Q: What surface does this nanobody cover on its target, a DUF4431 domain-containing protein from Betaproteobacteria?

Target: MGIRIRVLSMSLASLFYLSANATNCLKYEPDVVALTGLLHRATFPGKPNFESVASGDEPETGFYLTLKQRICTQQDSGPDRQGHDSVNEVQLVLTPDQYDSLRPQIGKQVALRGQLFSSFTGHHHTDVLLRVTQ

Starting nanobody: QVQLQESGGGLVQAGGSLRLSCAASGRISSNYDMGWYRQAPGKERELVATIFSDGTTKYADSVRGRFTIARDNAKNTVYLQMNSLNPEDTAVYYCNALELLGDGGLWGVYWGQGTQVTVSS

Co-folded model of the target and the binder:
Amino acid sequence: MGIRIRVLSMSLASLFYLSANATNCLKYEPDVVALTGLLHRATFPGKPNFESVASGDEPETGFYLTLKQRICTQQDSGPDRQGHDSVNEVQLVLTPDQYDSLRPQIGKQVALRGQLFSSFTGHHHTDVLLRVTQ
Amino acid sequence: QVQLQESGGGLVQAGGSLRLSCAASGRISSNYDMGWYRQAPGKERELVATIFSDGTTKYADSVRGRFTIARDNAKNTVYLQMNSLNPEDTAVYYCNALELLGDGGLWGVYWGQGTQVTVSS
Repeated sequence: MGIRIRVLSMSLASLFYLSANATNCLKYEPDVVALTGLLHRATFPGKPNFESVASGDEPETGFYLTLKQRICTQQDSGPDRQGHDSVNEVQLVLTPDQYDSLRPQIGKQVALRGQLFSSFTGHHHTDVLLRVTQ
Repeated sequence: QVQLQESGGGLVQAGGSLRLSCAASGRISSNYDMGWYRQAPGKERELVATIFSDGTTKYADSVRGRFTIARDNAKNTVYLQMNSLNPEDTAVYYCNALELLGDGGLWGVYWGQGTQVTVSS
């Protein structure tokens, strides 16, 4: 009697957990999301091959947010809307003014608001990116 | 704000040609890439061709030798000349532009609305 109830409860909890995760995944643009995490700089190989600076690719440096809590994203239609189940870091898309204002915050926890899209070029070094609004 | 306007899509017989155009309106910096991507129903998006700010180009293997990307900087327009089309080229084609800072930081990301290319046998 208790064993049967525990098994049923575990199965129901698993189903509820999966349903909650599916409804909790963030939507891509135009939805605005808020993300919190550690702001940092990183450099990756850029054009033309996005493979190796030592082999002649241009280095490209951007700002990244290592997320305090992992997120997931919902699959949608379009080349930049592929769903991802577990995202712990996002590359930031910033205006020149936003780069200047955020530069002093490198190494600190920040909260940023913006719209999500998924990677679709060699310039995109994380699976999901945040285009920061404001 | 930059807007991308696409033209040139449509229906064509296998073996035929089409030329897609994508014009950028508004002020865009001199350090930007432009490119074409395509997505067929039920398939993942794929790169078709990119032209970088320095004029170098990159092509998907499936289109190399058949497609040519070119940019007219005076008109802020990129073209995709598509020759020897086959039914596997049927897809929605999207124009994209990316603005970068001098050190490679991402700044602007712009998409066209997409244009349908249908190749019939």

A: It covers a patch of strands, loops and helix. The binder's CDR3 lies across target V93, between helix residues P96 and Y99 and the loop bearing F120 and H123. The framework also meets that loop, while CDR2 sits by target K47 and F50. Numbering runs sequentially along each chain. All structures are computed, and every verdict on binding is a prediction drawn from them, not a measurement.

Q: Binder L98 rests against target T121 and H123. Binder L106 nestles among target Q91, V93 and H123, its backbone hydrogen-bonding to L94 and Y99. If we make L98F/L106M, do we lose predicted affinity?

A: Yes, it falls sharply. The mutant has no reliable modelled position, so its contacts are unknown. The new side chains may fit poorly around target H123, but neither can be blamed alone.

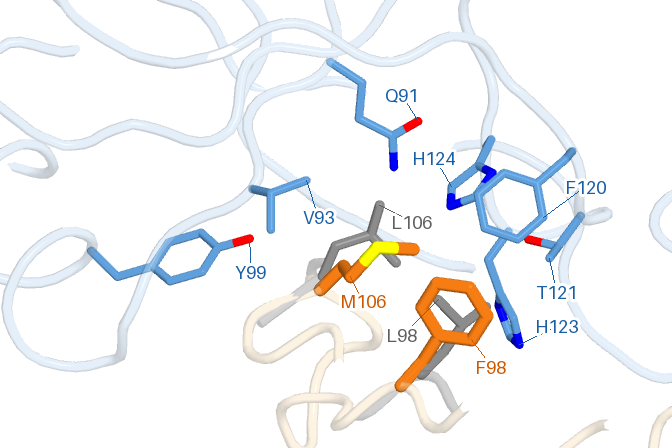
L98F/L106M near target V93, T121 and H123, with old side chains gray, new ones orange and target residues blue. Dashes in these pictures mark polar contacts in a single prediction; the discussion ignores those that don't recur across predictions.

Q: In CDR3, binder D103 shares a backbone hydrogen bond with target T61. Is D103E expected to compromise binding relative to the starting design?

A: Yes, the prediction is weaker, with no dependable pose. Since the charge is unchanged, the extra length may disturb this stretch of the binder's loop.

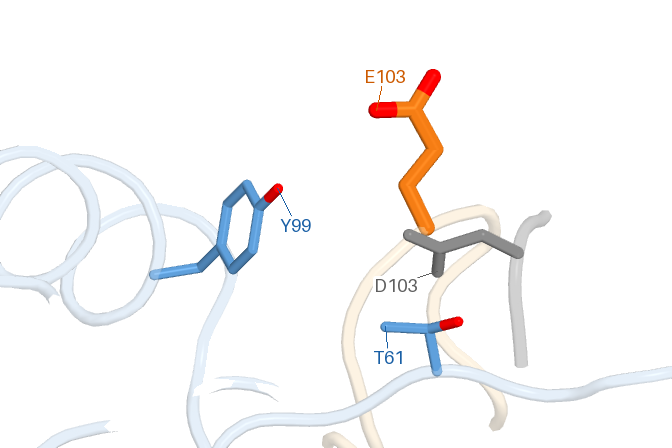
D103E beside target T61 and Y99.

Q: Back at binder L98, against target T121 and H123, can the L98Y mutant out-bind the start in the predictions?

A: No, it is predicted to fall short, and its placement is uncertain. An aromatic ring may be too bulky beside this target loop.

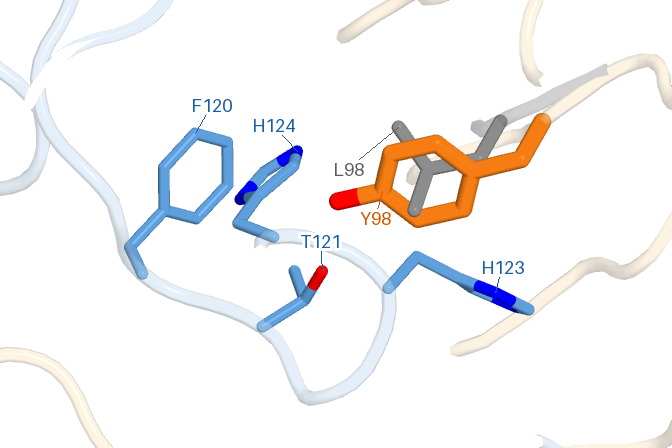
L98Y with target F120, T121, H123 and H124.

Q: L106P replaces the leucine that touches target V93 and pairs with the L94 backbone. Is this mutant modelled to bind more tightly than the start?

A: No, far less tightly, and no convincing arrangement emerges. Proline lacks an amide hydrogen and restricts the chain, so it probably disrupts backbone pairing as well as the leucine's packing.

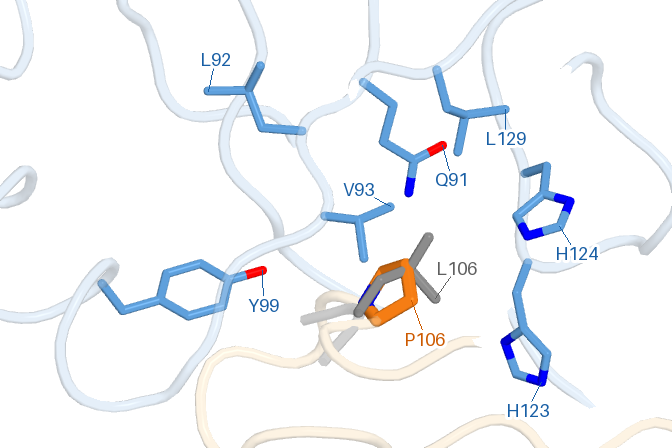
L106P among target Q91, V93, Y99 and H123.

Q: If we make L106F, putting a ring where leucine meets target Q91, V93 and H123, do we lose predicted affinity?

A: Yes, it falls, and the new contacts cannot be assigned. Phenylalanine is hydrophobic and can make the same backbone bonds, so shape probably matters here too.

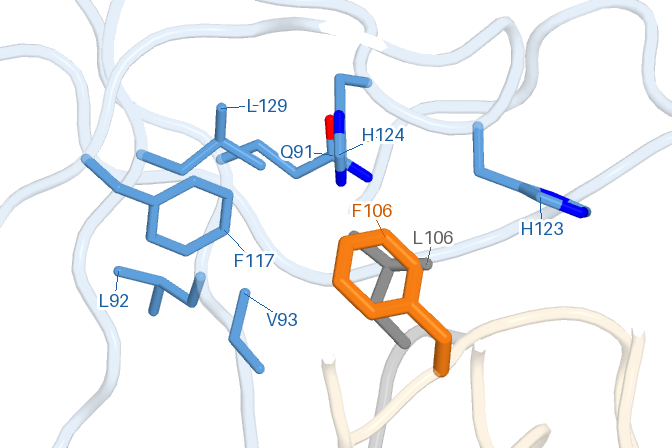
L106F among target Q91, V93, F117 and H123.

Q: In CDR1, binder D33 hydrogen-bonds to target H123. Does D33N compromise predicted binding?

A: Yes, severely, leaving no trustworthy pose. Asparagine is nearly the same size but neutral, which suggests that the histidine favors a carboxylate partner.

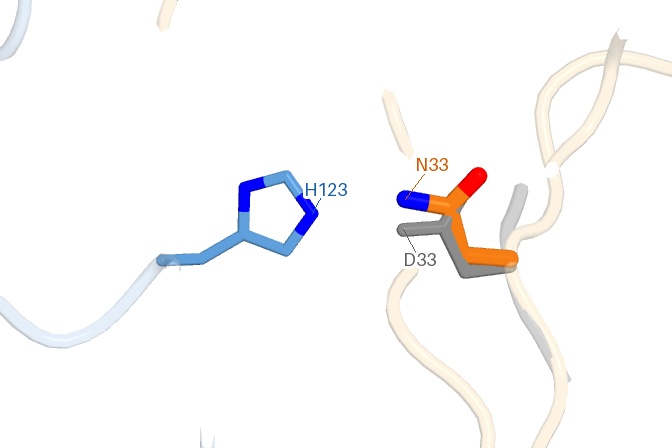
D33N laid onto the earlier design's pose, beside target H123.

Q: In CDR2, binder F52 lies against target K47, P48 and F50. Can the F52Y mutant be expected to out-bind the start?

A: No, they roughly tie in the prediction. Tyrosine still touches target K47 and F50 and hydrogen-bonds to the P48 backbone, while binder V109 reaches target F117. The new bond may only repay the cost of taking the hydroxyl out of water. The start remains the best design so far.

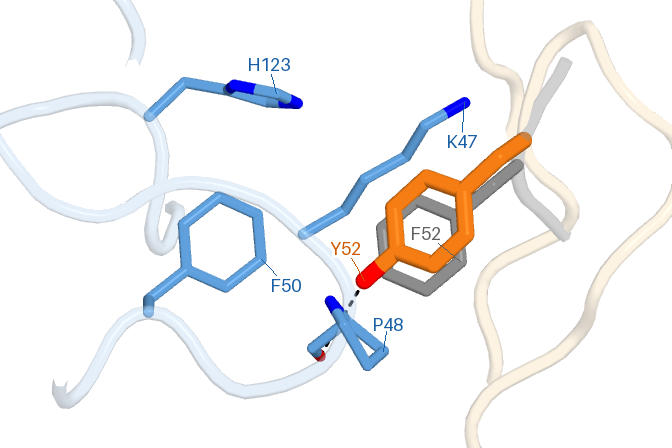
F52Y with target K47, P48 and F50.

Q: In CDR3, binder L101 leans on target helix residues P96 and Y99. Is the L101Y mutant predicted to bind more tightly?

A: Yes, much more tightly, and it becomes the best design so far. Tyrosine keeps both partners, although binder L98 loses touch with target T121, and binder W107 with target T95. Its ring probably offers the helix's proline and tyrosine a broader face than leucine does.

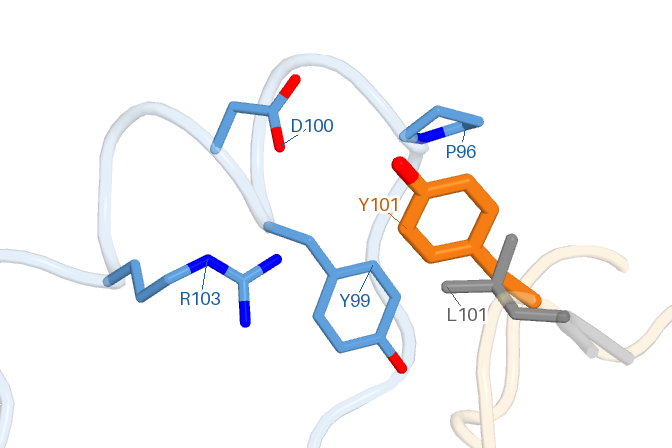
L101Y beside target P96, Y99, D100 and R103.

Q: Binder D54 in CDR2 only grazes target K47, while binder Y101 covers target P96 and Y99. If we make D54Y/Y101L, do we lose predicted affinity?

A: Yes, a great deal, and the mutant cannot be placed with confidence. Giving up Y101 probably accounts for some of that, while the effect of D54Y cannot be separated. Binder D54 and Y101 stay.

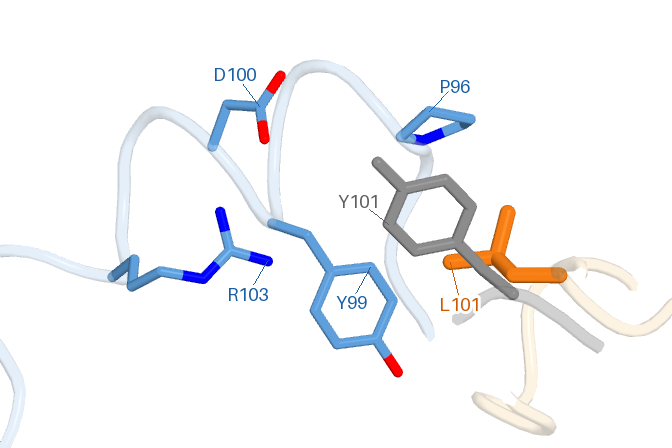
Y101L beside target P96, Y99, D100 and R103.

Q: Further along CDR3, binder W107 touches target P96, and binder V109 touches target F120. Does W107Q/V109L compromise predicted binding relative to the best design so far?

A: No, it is a predicted improvement, and both replacements carry forward. Q107 still meets target P96, and L109 spans target F117 and F120. Binder N96 loses its contact with target F120, as does binder W111 with target P79. Leucine's longer reach may suit the aromatic patch, but either replacement could be responsible.

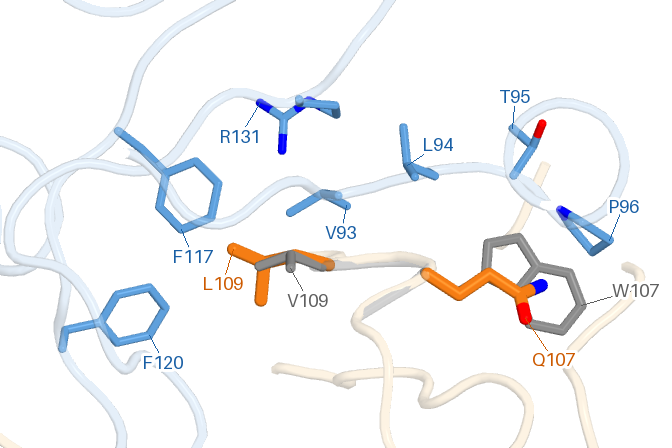
W107Q/V109L with target P96, F117 and F120.

Q: Binder L98 now lies against just H123 on the target. Can the L98E mutant out-bind the best design so far in the predictions?

A: Yes, it is predicted to, so L98E is kept. Glutamate hydrogen-bonds to target T121 and H124 while lying against T121 and H123. This polar site seems to reward a slender, flexible hydrogen-bond acceptor, which also fits the setback with bulky tyrosine.

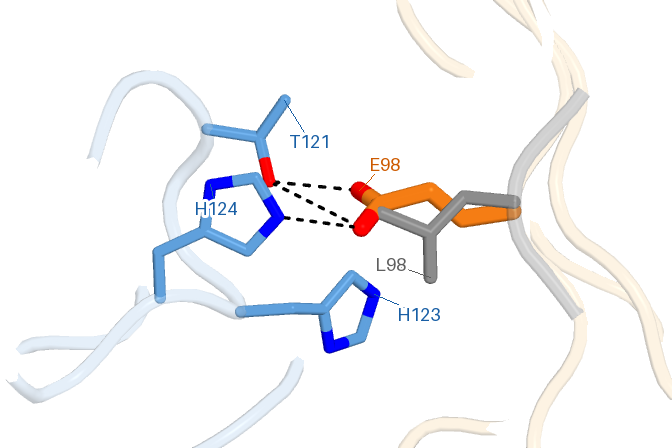
L98E with target T121, H123 and H124.

Q: Binder G104 in CDR3 just brushes target E60 and T61. Is the G104S mutant modelled to bind more tightly than the design carrying E98?

A: No, less tightly. Serine gains a contact with target Y99, and binder E98 settles against target H124, so the contacts don't explain the loss. Perhaps the loop needs a backbone shape that glycine adopts more easily.

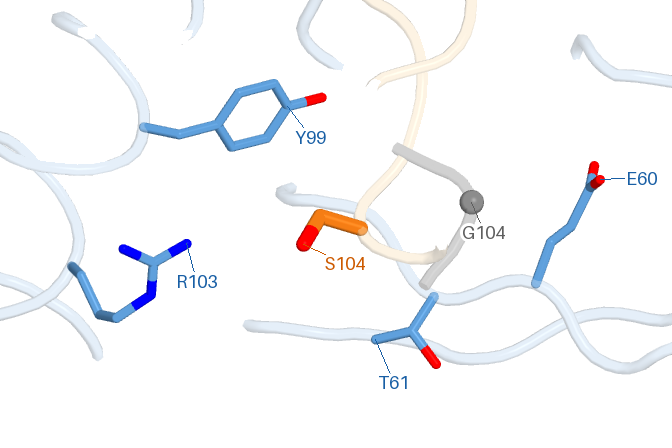
G104S near target E60, T61, Y99 and R103.

Q: Binder G108, also in CDR3, makes only glancing contact with target V93. If we make G108N, do we lose predicted affinity?

A: No, it stays about the same. Asparagine merely skims target V93 and R131, and binder L106 loses contact with target Q91. There appears to be room for this side chain but little for it to do, so glycine stays.

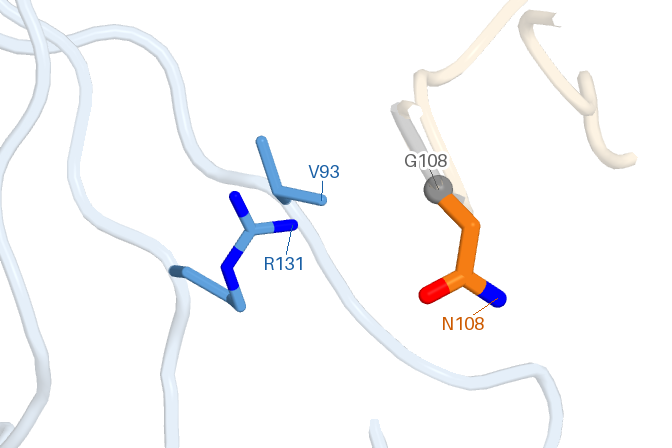
G108N near target V93 and R131.

Q: Binder D103 pairs with the backbone of target T61, and binder G104 lightly touches target E60 and T61. Does D103G/G104S compromise predicted binding relative to the best design so far?

A: Yes, it is predicted to weaken it. G103 holds no lasting contact, although S104 meets target E60 and hydrogen-bonds to the T61 backbone. G104S is unfavorable alone, so serine may again be the problem, and the share due to D103G is unclear.

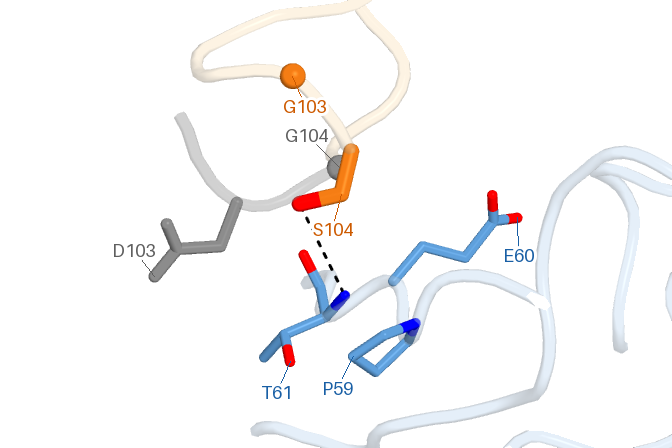
D103G/G104S beside target P59, E60 and T61.

Q: Binder N96 in CDR3 hardly reaches target T121, whereas binder L106 sits among target Q91, V93 and H123. Can the N96G/L106K mutant be expected to out-bind the best design so far?

A: No, it is predicted to fall far short, with no credible pose. Burying lysine's charge where leucine fits is probably costly, though glycine at binder position 96 could also loosen the loop.

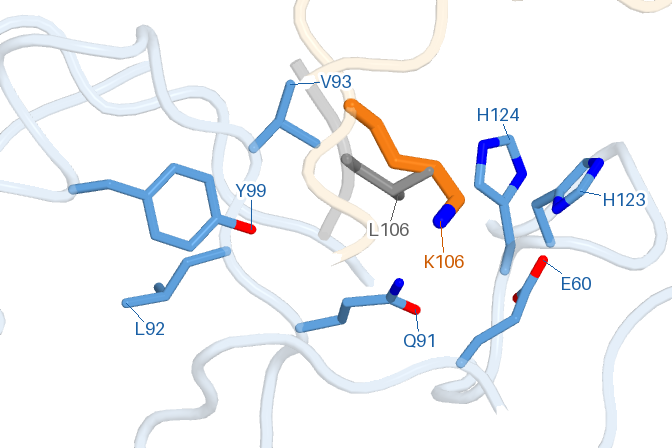
L106K among target Q91, V93, Y99 and H123.

Q: Which design comes out best overall?

A: The one carrying L98E/L101Y/W107Q/V109L, which has a confidently modelled interface and is predicted to bind far better than the start.

Its sequence: QVQLQESGGGLVQAGGSLRLSCAASGRISSNYDMGWYRQAPGKERELVATIFSDGTTKYADSVRGRFTIARDNAKNTVYLQMNSLNPEDTAVYYCNAEELYGDGGLQGLYWGQGTQVTVSS

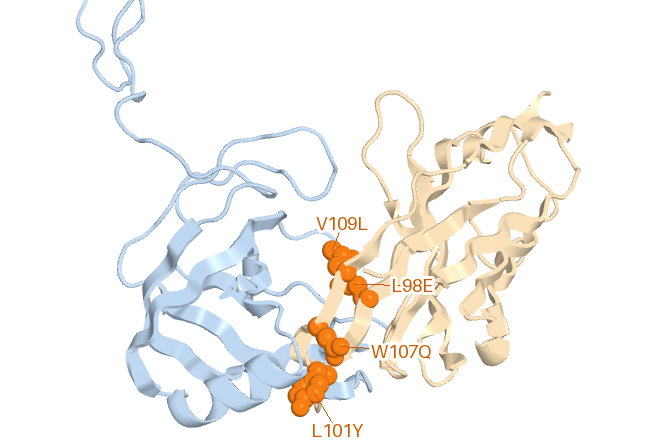
The final complex, with the target pale blue, the binder pale orange and the L98E/L101Y/W107Q/V109L side chains as orange spheres.

Q: What does this target want from a binder?

A: The predictions favor acidic partners for its histidine-bearing loop: binder D33 for target H123, and binder E98 for target T121 and H124. Against the helix they favor tyrosine at binder 101, which in the final model covers target P96 and Y99 and hydrogen-bonds to D100. Between those sites they favor leucine at binder 106, with backbone bonds from that residue to target L94 and from binder D103 and G105 to target T61.

The target's phenylalanines take hydrophobic cover, with binder Y37 and W111 on F120 and binder L109 on F117, though L109 is favored only as tested, together with Q107. Binder F52Y and G108N are tolerated without predicted gain.

On the binder, the predictions argue against neutralizing D33, lengthening D103, putting an aromatic ring at 98, exchanging G104 for serine, or disturbing the shape and backbone of L106.